Changes to a nanobody against a Lentibacter hotdog fold thioesterase

The nanobody covered a patch of the thioesterase where β-strands met neighboring helices and loops, a surface that mixed exposed hydrophobic side chains with charged ones. None of the binders was made or assayed, so all structures and outcomes here are computed.

Target sequence: MTLAKDLFDQDQMMQLLGASIIRQVEGCVELEMMVTERMVQKHGTCQGGALFTLADAAFGISANCAGREAVSQHCSITYLRPAHLGEVVVASVSLRTTVGRTSIYDVSLSTEAGGLVAEFRGVARALSK

Starting nanobody, the binder: QVKLQESGGGLVQPGGSLRLSCASSVPVSSLYRMGWYRQAPGKQRELVAGIAQDGHTAYADSVKGRFTISRDDAKNTVFLQMNSLTTEDTAVYYCNARVKEDGYTYRYWGQGTQVTVSS

The predicted pose of the binder on its target:
């Protein structure tokens, strides 16, 4: 059982979204969720908050798997195209940089077919040196 | 392991119809999601249609009203009925299945079947 799996299993928000882990690469997780009726706005597009929540969880789990407990300090998201009901959104995390206690992560949200839905940036601050 | 076997592709004239089948080695009712994707030359693979375990369906805008995904649990098969085909529907069509187990999603792909719409 990995630390990432433990953090994911304890996150009730991930259970609410019906999210799951695809894989873990170099300490970063890749998560997915299917866009459901509970997530859609008028015309069947996924609510931006659901997309943010998926990205934020992927970021937070990855940051806390880097050897130091970390907290979220700043997050931003840019929405690029809609995700539609029944599509699967994948959140892929990569570490951009670490300077001292500050780590910056990028999360790309895309569909299974590779269409880019959103770009997310999270800034994590380690609680220890 | 989930094995997927596609069939029903081929050559068809514009305005014609084809029916794709995807047979599963496990009960389709146990799969988190199944779907059809396609990839035309020089283009990215894109969702065509999906069907969730609870029966919810989804369609790409370009095929809505022309294509229908369905599932036959007794035959362990997912179908894609394609009507009113145009040359823009020419692509390799892939069956995909997802299994959700212990918080992980596992993805399985078929080999693909070619659909060509031309006169």
């Amino acid at each position: 059982m990995t630390l990432a799996k433990d953090l994911f299993d304890q996150d009730q928000m991930m259970q609410l979204l019906g999210a799951s882990i695809i894989r873990q690469v170099e300490g970063c997780v890749e998560l997915e969720m299917m866009v459901t009726e509970r997530m859609v706005q008028k015309h069947g597009t996924c609510q931006g908050g659901a997309l943010f929540t998926l990205a934020d969880a992927a970021f937070g789990i990855s940051a806390n798997c880097a050897g130091r407990e970390a907290v979220s300090q700043h997050c931003s998201i840019t929405y690029l195209r809609p995700a539609h009901l029944g599509e699967v959104v994948v959140a892929s995390v990569s570490l951009r940089t670490t300077v001292g206690r500050t780590s910056i992560y990028d999360v790309s949200l895309s569909t299974e077919a590779g269409g880019l839905v959103a770009e997310f940036r999270g800034v994590a601050r380690a609680l220890s040196k | 392991q989930v094995k997927l076997q596609e069939s029903g592709g081929g050559l068809v004239q514009p305005g014609g119809s084809l029916r794709l089948s995807c047979a599963s080695s496990v009960p389709v009712s146990s799969l988190y999601r199944m779907g059809w994707y396609r990839q035309a030359p020089g283009k990215q693979r894109e969702l065509v249609a999906g069907i969730a375990q609870d029966g919810h369906t989804a369609y790409a805008d370009s095929v809505k009203g022309r294509f229908t995904i369905s599932r036959d649990d007794a035959k362990n098969t997912v179908f894609l009925q394609m009507n009113s085909l145009t040359t823009e529907d020419t692509a390799v069509y892939y069956c995909n299945a997802r299994v959700k187990e212990d918080g992980y999603t596992y993805r399985y792909w078929g080999q693909g079947t070619q659909v060509t719409v031309s006169s």

Numbering runs sequentially along each chain and follows no antibody scheme. Every change was in the binder, and each mutant was built on and compared with the working design, the best one up to that point.

The first mutant changed Y to I at position 59 in CDR2, and G to S at position 103 and T to S at position 105 in CDR3. Y59 had no stable contact. G103 and T105 paired backbone to backbone with target I21, and T105 also hydrogen-bonded to target S20 and E32. Predicted affinity rose sharply, and this became the working design. S103 kept the pairing, packed against target F8 and hydrogen-bonded to D9, while S105 held I21 and E32 but released S20. I59 made no lasting contact. The added side chain at 103 was a plausible source of the gain, though it was never tried alone.

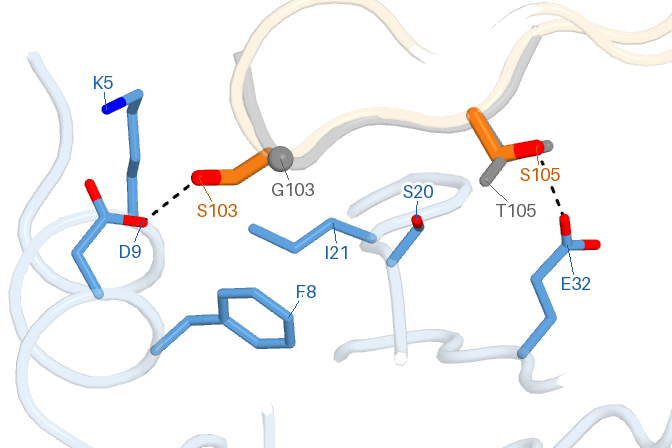
T to S at position 105 and G to S at position 103 near target F8, D9, I21 and E32, with old side chains gray, new ones orange and target residues blue. These views use one predicted model apiece and draw its polar contacts as dashes; the description keeps to bonds found in a majority of the models.

Next came A to Y at position 52 and R to S at position 98. A52 rested on target M34, and R98 in CDR3 formed salt bridges with target E32 and E112. Computed binding went down steeply. Y52 reached both M34 and V88, but S98 lost hold of the target, and binder R33 lost its contacts with G86 and V88. The extra packing probably could not repay the loss of a positive charge between acidic residues.

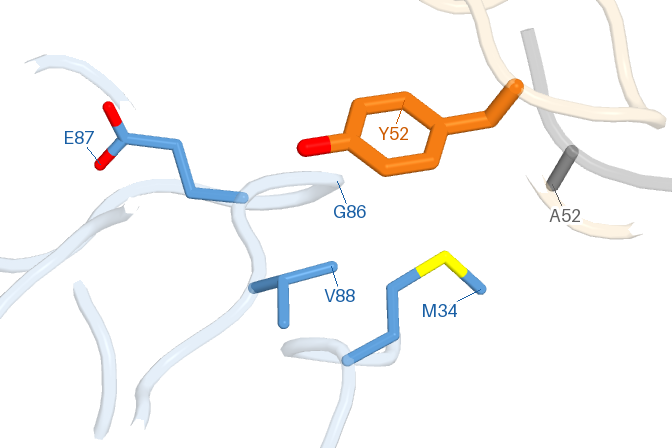
A to Y at position 52, beside target M34 and V88.

Another mutant combined Y to R at position 32, N to G at position 96 and S to D at position 105. Y32 in CDR1 lay against target M34, N96 grazed E112, and S105 bonded to I21 and E32. The calculation strongly disfavored it and gave no reliable pose. An aspartate beside target E32 may have been repelled, but there were no contacts to confirm this.

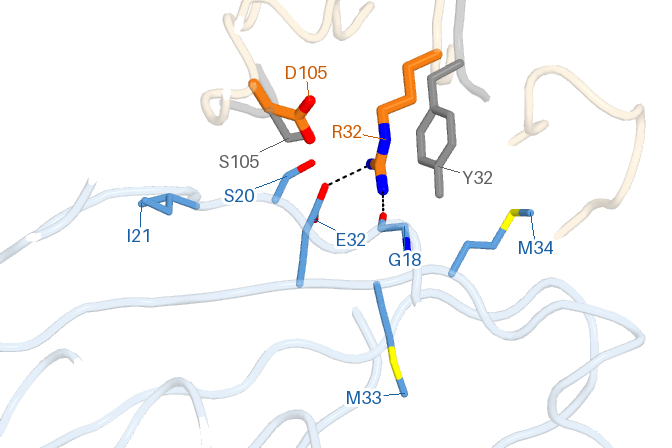
S to D at position 105 and Y to R at position 32, with target I21, E32 and M34.

A to L at position 52 was paired with N to H at position 96, replacing residues that packed against target M34 and brushed E112, respectively. The mutant ranked worse. L52 and H96 touched the same partners as before, so the contacts did not explain the drop.

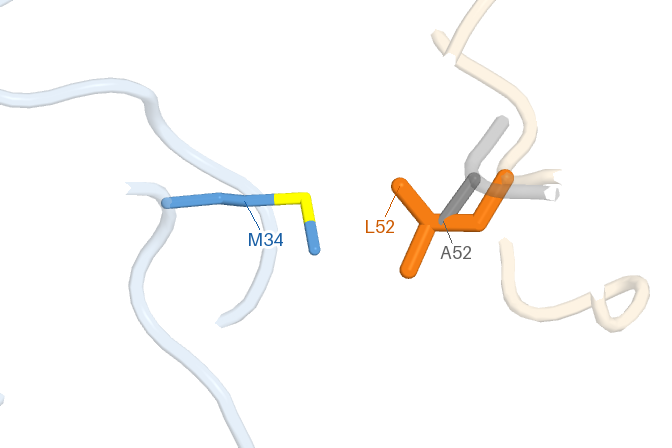
A to L at position 52, next to target M34.

Y to L at position 32, R to Y at position 98 and S to P at position 105 altered the residues facing target M34, the E32 and E112 pair, and I21. Predicted affinity fell a long way, and the binder could not be placed with confidence. Tyrosine lacks arginine's charge, and proline lacks the backbone NH used in strand pairing, so either could have contributed.

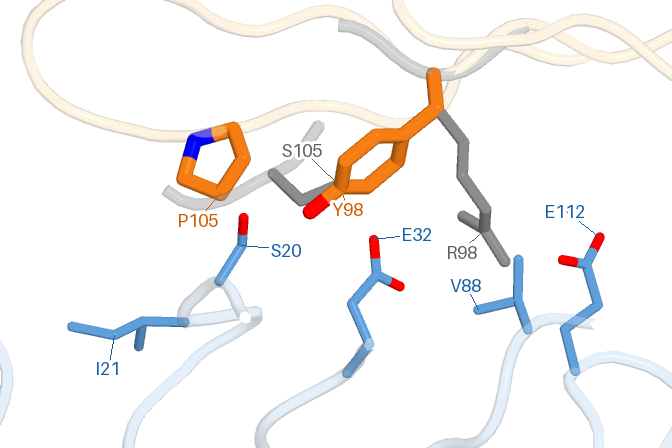
S to P at position 105 and R to Y at position 98, superposed near target I21, E32 and E112.

The following mutant carried Y to G at position 32 and D to S at position 102. Y32 covered target M34, while D102 in CDR3 formed a salt bridge with target K5 but sat near the like-charged D9. Computed binding went down. G32 left the target, and S102 made only a hydrogen bond to K5. Any relief of repulsion seemed outweighed by the lost packing, the lost salt bridge or both.

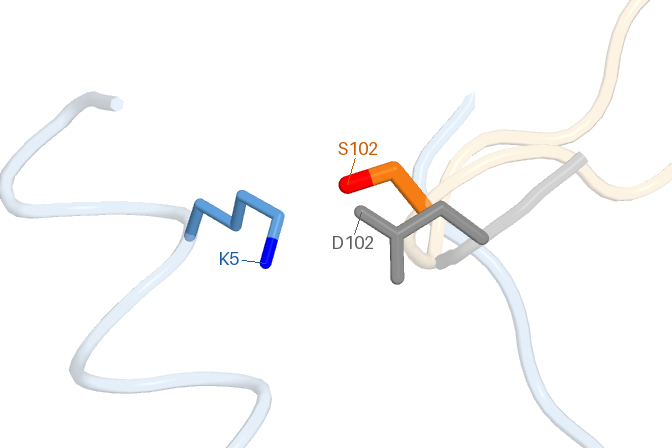
D to S at position 102, beside target K5.

S to G at position 103, Y to L at position 104 and S to R at position 105 rewrote a stretch of CDR3. These residues lay along target I21, with S103 also touching F8 and D9, Y104 touching K5, and S105 touching E32. The result ranked far worse, with no dependable pose. Arginine might have complemented E32 in charge, but perhaps was too bulky for this closely paired segment.

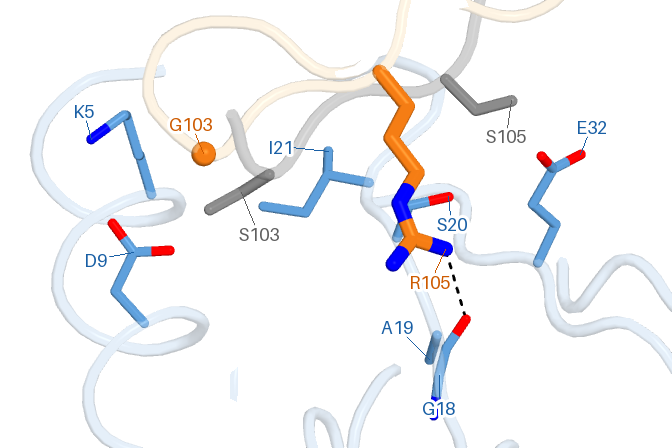
S to R at position 105 and S to G at position 103, with target D9, I21 and E32.

In CDR1, S to T at position 30 accompanied R to H at position 33. S30 had no regular partner, whereas R33 packed against target M34 and V88, hydrogen-bonded to the G86 backbone and formed a salt bridge with E112. The calculation favored this mutant, which became the working design. T30 stayed off the target, and H33 kept only the packing. A compact ring may have suited that hydrophobic spot, but the contacts, which showed only losses, did not account for the gain.

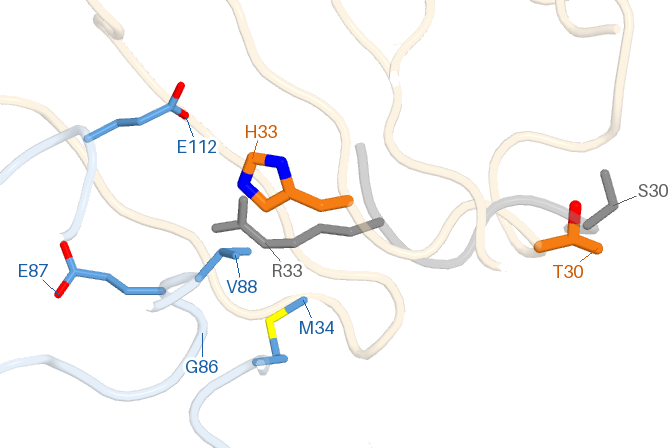
R to H at position 33 and S to T at position 30, with target M34, G86, V88 and E112.

A to D at position 58 in CDR2 was then tried with Y to F at position 104. A58 just reached target E87, and Y104 packed against K5 and I21. Predicted affinity fell heavily. The binder shifted, with D58 hydrogen-bonding to the backbone of target E37 and F104 trading K5 for M1. Framework residues Y37 and L47 gained target G86 and L85, but CDR1 loosened on M34 and V88. Those losses, and the like charges of D58 and target E37, may have outweighed the gains.

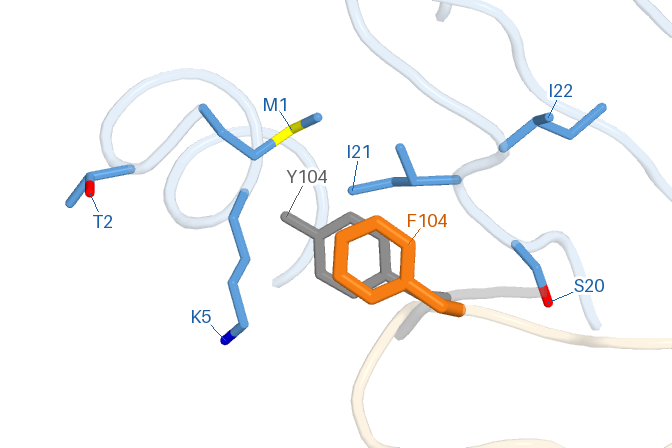
Y to F at position 104, near target M1, K5 and I21.

T to R at position 57, where the threonine had no settled contact, was combined with A to D at position 58, at the fringe of target E87. This mutant ranked worse. Neither new side chain engaged the target, and binder Y32 lost a hydrogen bond to the M34 backbone, a possible cause of the decline.

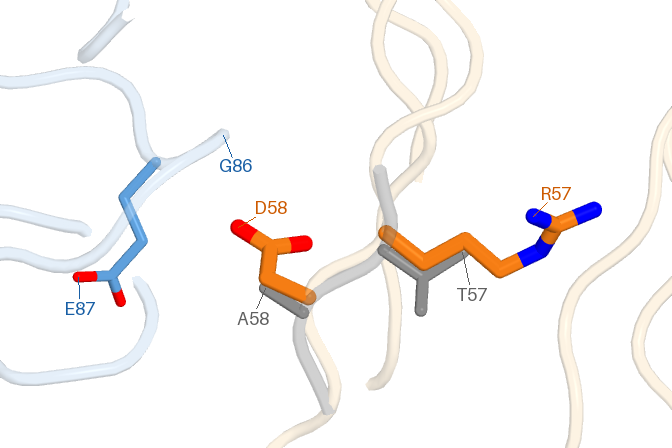
A to D at position 58 and T to R at position 57, near target G86 and E87.

One mutant joined A to D at position 58, Y to F at position 104 and R to D at position 107. A58 skimmed target E87, Y104 lay on K5 and I21, and R107 in CDR3 formed a salt bridge with E112. Computed binding went far down. F104 kept its partners and added M1, but D58 sat near the acidic E87 and D107 only brushed target R23. Losing an attraction while adding a repulsion was the likely cost.

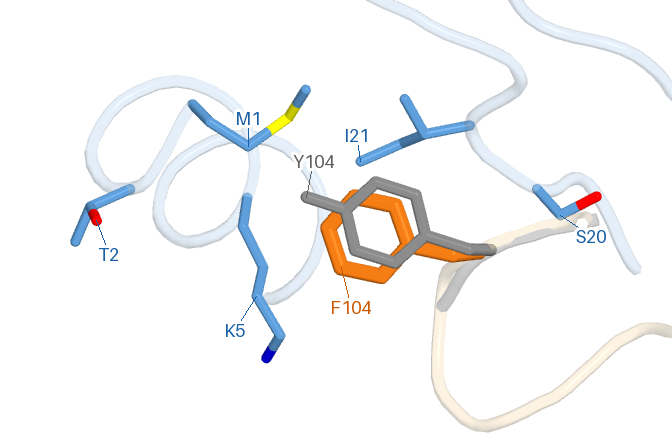
Y to F at position 104, with target M1, K5 and I21.

A to D at position 58 and R to D at position 107 were also tried as a pair, replacing the light touch on target E87 and the salt bridge to E112. The calculation disfavored this by a wide margin. D58 hardly met E87, D107 found no partner, and packing on target V88 and E32 was reduced. The salt bridge had apparently been given up for nothing.

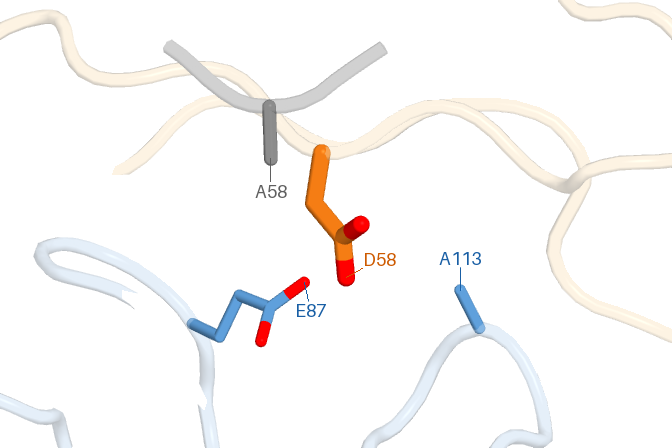
A to D at position 58, near target E87 and A113.

The next combination was T to R at position 57, A to D at position 58 and Y to F at position 104. T57 was free of the target, A58 bordered E87, and Y104 leaned on K5 and I21. Predicted affinity fell. The binder shifted again, bringing D58 against target T36 and E37, R57 to the edge of E37, and F104 onto M1 and I21. The drop was smaller than without R57, perhaps because its charge tempered the nearby acids.

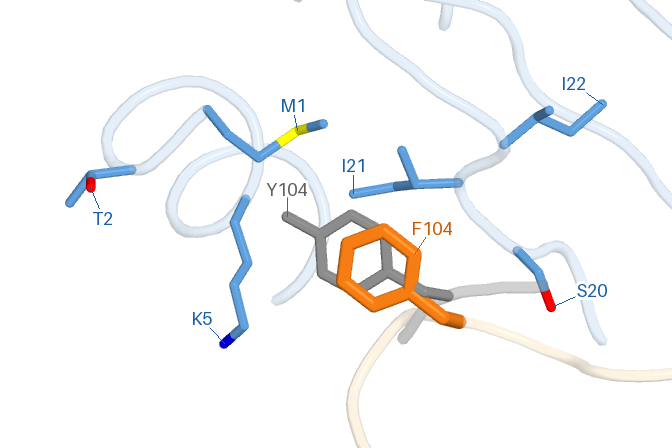
Y to F at position 104, shown among target M1, K5 and I21.

H to R at position 33, S to G at position 103 and S to T at position 105 restored starting residues. H33 had packed against target M34 and V88, S103 had reached F8 and D9, and S105 had bonded to E32. The mutant ranked much worse. R33 regained G86 and T105 regained S20, but G103 kept only its backbone pairing with I21. This suggested that these positions, taken together, had supplied much of the earlier gains.

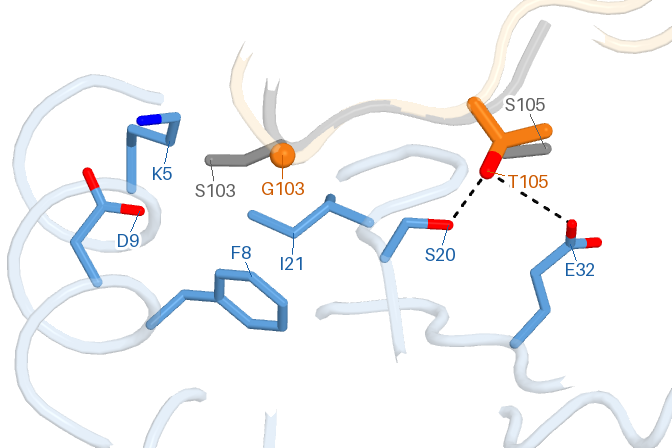
S to T at position 105 and S to G at position 103, with target F8, D9, S20 and I21.

Y to F at position 104 and R to D at position 107 changed the residue on target K5 and I21 and the one bridging to E112. Computed binding went down markedly. F104 packed as the tyrosine had, while D107 lay close to E112. Turning attraction into repulsion probably did the harm, though the missing hydroxyl could have shared in it.

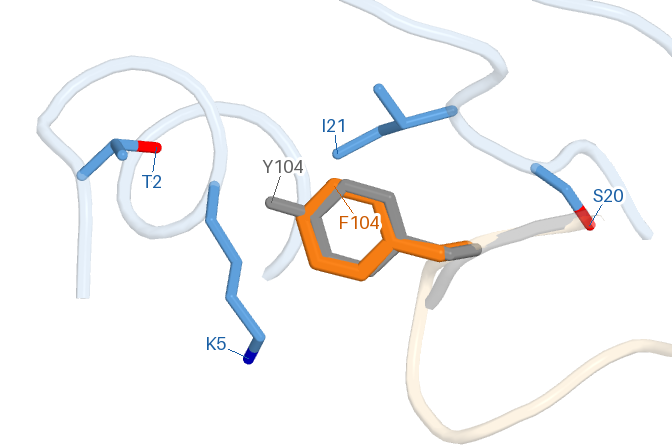
Y to F at position 104, beside target K5 and I21.

T to R at position 57, A to D at position 58 and R to D at position 107 were then combined. T57 had no firm contact, A58 grazed target E87, and R107 paired with E112. Predicted affinity rose, making this the working design. In a shifted pose, D58 packed against target T36, E37 and L85 and hydrogen-bonded to the E37 backbone, with R57 nearby. Framework Y37 and Q44 gained target G86 and A113, while CDR1 lost some hold on M34 and V88. D107 only skimmed V88, and its charge may have encouraged the move by disfavoring the old position near E112. The changes seemed interdependent, since leaving out either R57 or D107 had ranked worse.

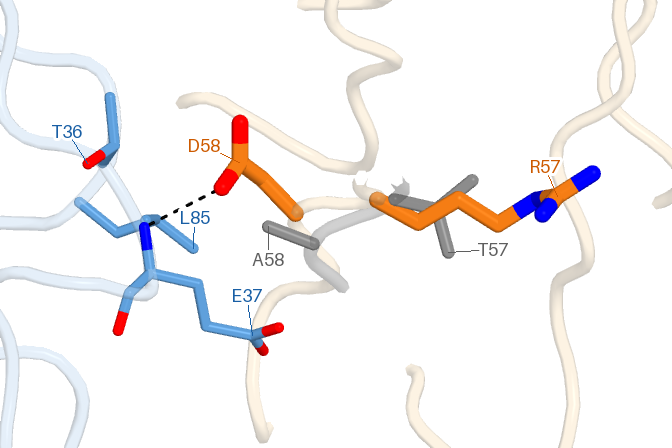
A to D at position 58 and T to R at position 57, superposed near target T36, E37 and L85.

From there came Y to E at position 32, D to T at position 54 and S to N at position 105. Y32 now lightly touched target L17 and G18, D54 in CDR2 formed a salt bridge with R38, and S105 hydrogen-bonded to S20. The calculation strongly disfavored the mutant and left its pose uncertain. Removing the charge opposite R38 was one possible reason.

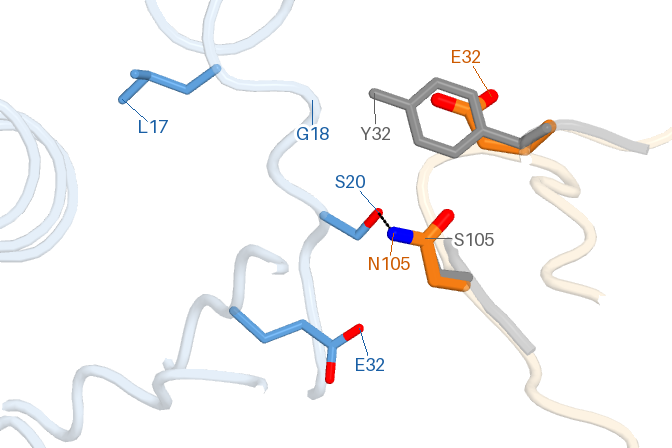
S to N at position 105 and Y to E at position 32, with target L17, G18 and S20.

Y to L at position 32, D to N at position 54 and K to S at position 100 replaced the light touch on target L17 and G18, the salt bridge to R38, and CDR3 hydrogen bonds to S20 and the G18 and A19 backbone. This ranked far worse, and no trustworthy pose emerged. Asparagine lacks the charge and serine lacks lysine's reach, though neither effect was isolated.

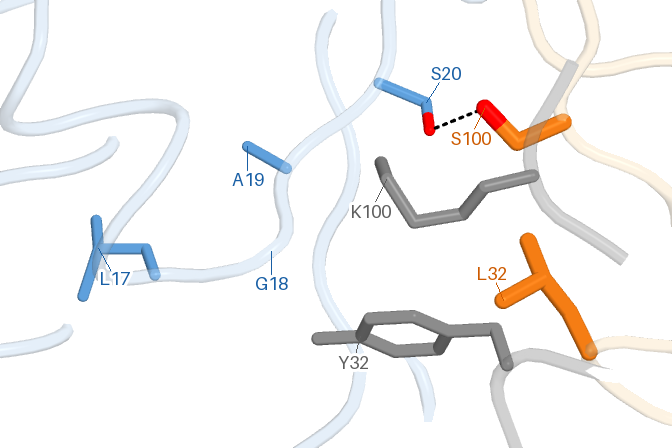
K to S at position 100 and Y to L at position 32, with target G18, A19 and S20.

The best design overall was the mutant that added R57, D58 and D107 to the earlier T30, H33, I59, S103 and S105. It ranked far better than the start and had a confidently predicted interface.

Final sequence: QVKLQESGGGLVQPGGSLRLSCASSVPVSTLYHMGWYRQAPGKQRELVAGIAQDGHRDIADSVKGRFTISRDDAKNTVFLQMNSLTTEDTAVYYCNARVKEDSYSYDYWGQGTQVTVSS

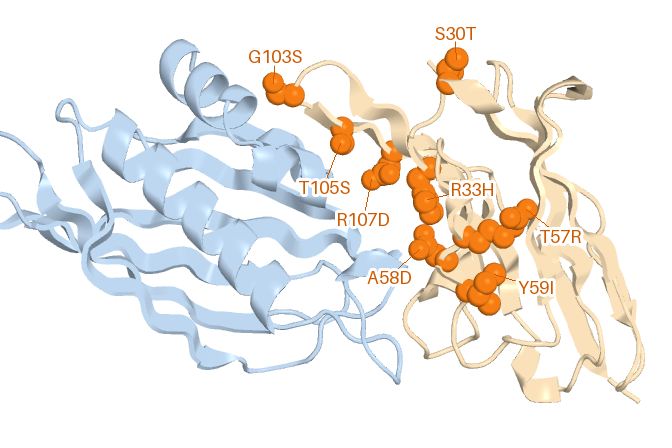
The final complex, with the target pale blue, the binder pale orange and side chains that differ from the start as orange spheres.

For this target, the predictions favored a CDR3 paired with target I21, with a small hydroxyl side chain at 103 to reach F8 and D9, tyrosine at 104 and serine at 105. Around it they favored complementary partners: binder R98 for target E32, D102 for K5, D54 for R38, and K100 for the G18 to S20 stretch. Binder H33 covered target M34, and framework Y37 and L47 covered the L85 and G86 loop, with framework K64 forming a salt bridge to target E37.

Mutants that enlarged A52, replaced Y32, R98 or Y104, or put charged, bulkier or proline residues at 105 were disfavored, although these changes always came with others. Aspartate at 58 or 107 was favored only when both came together with R57, in the shifted pose.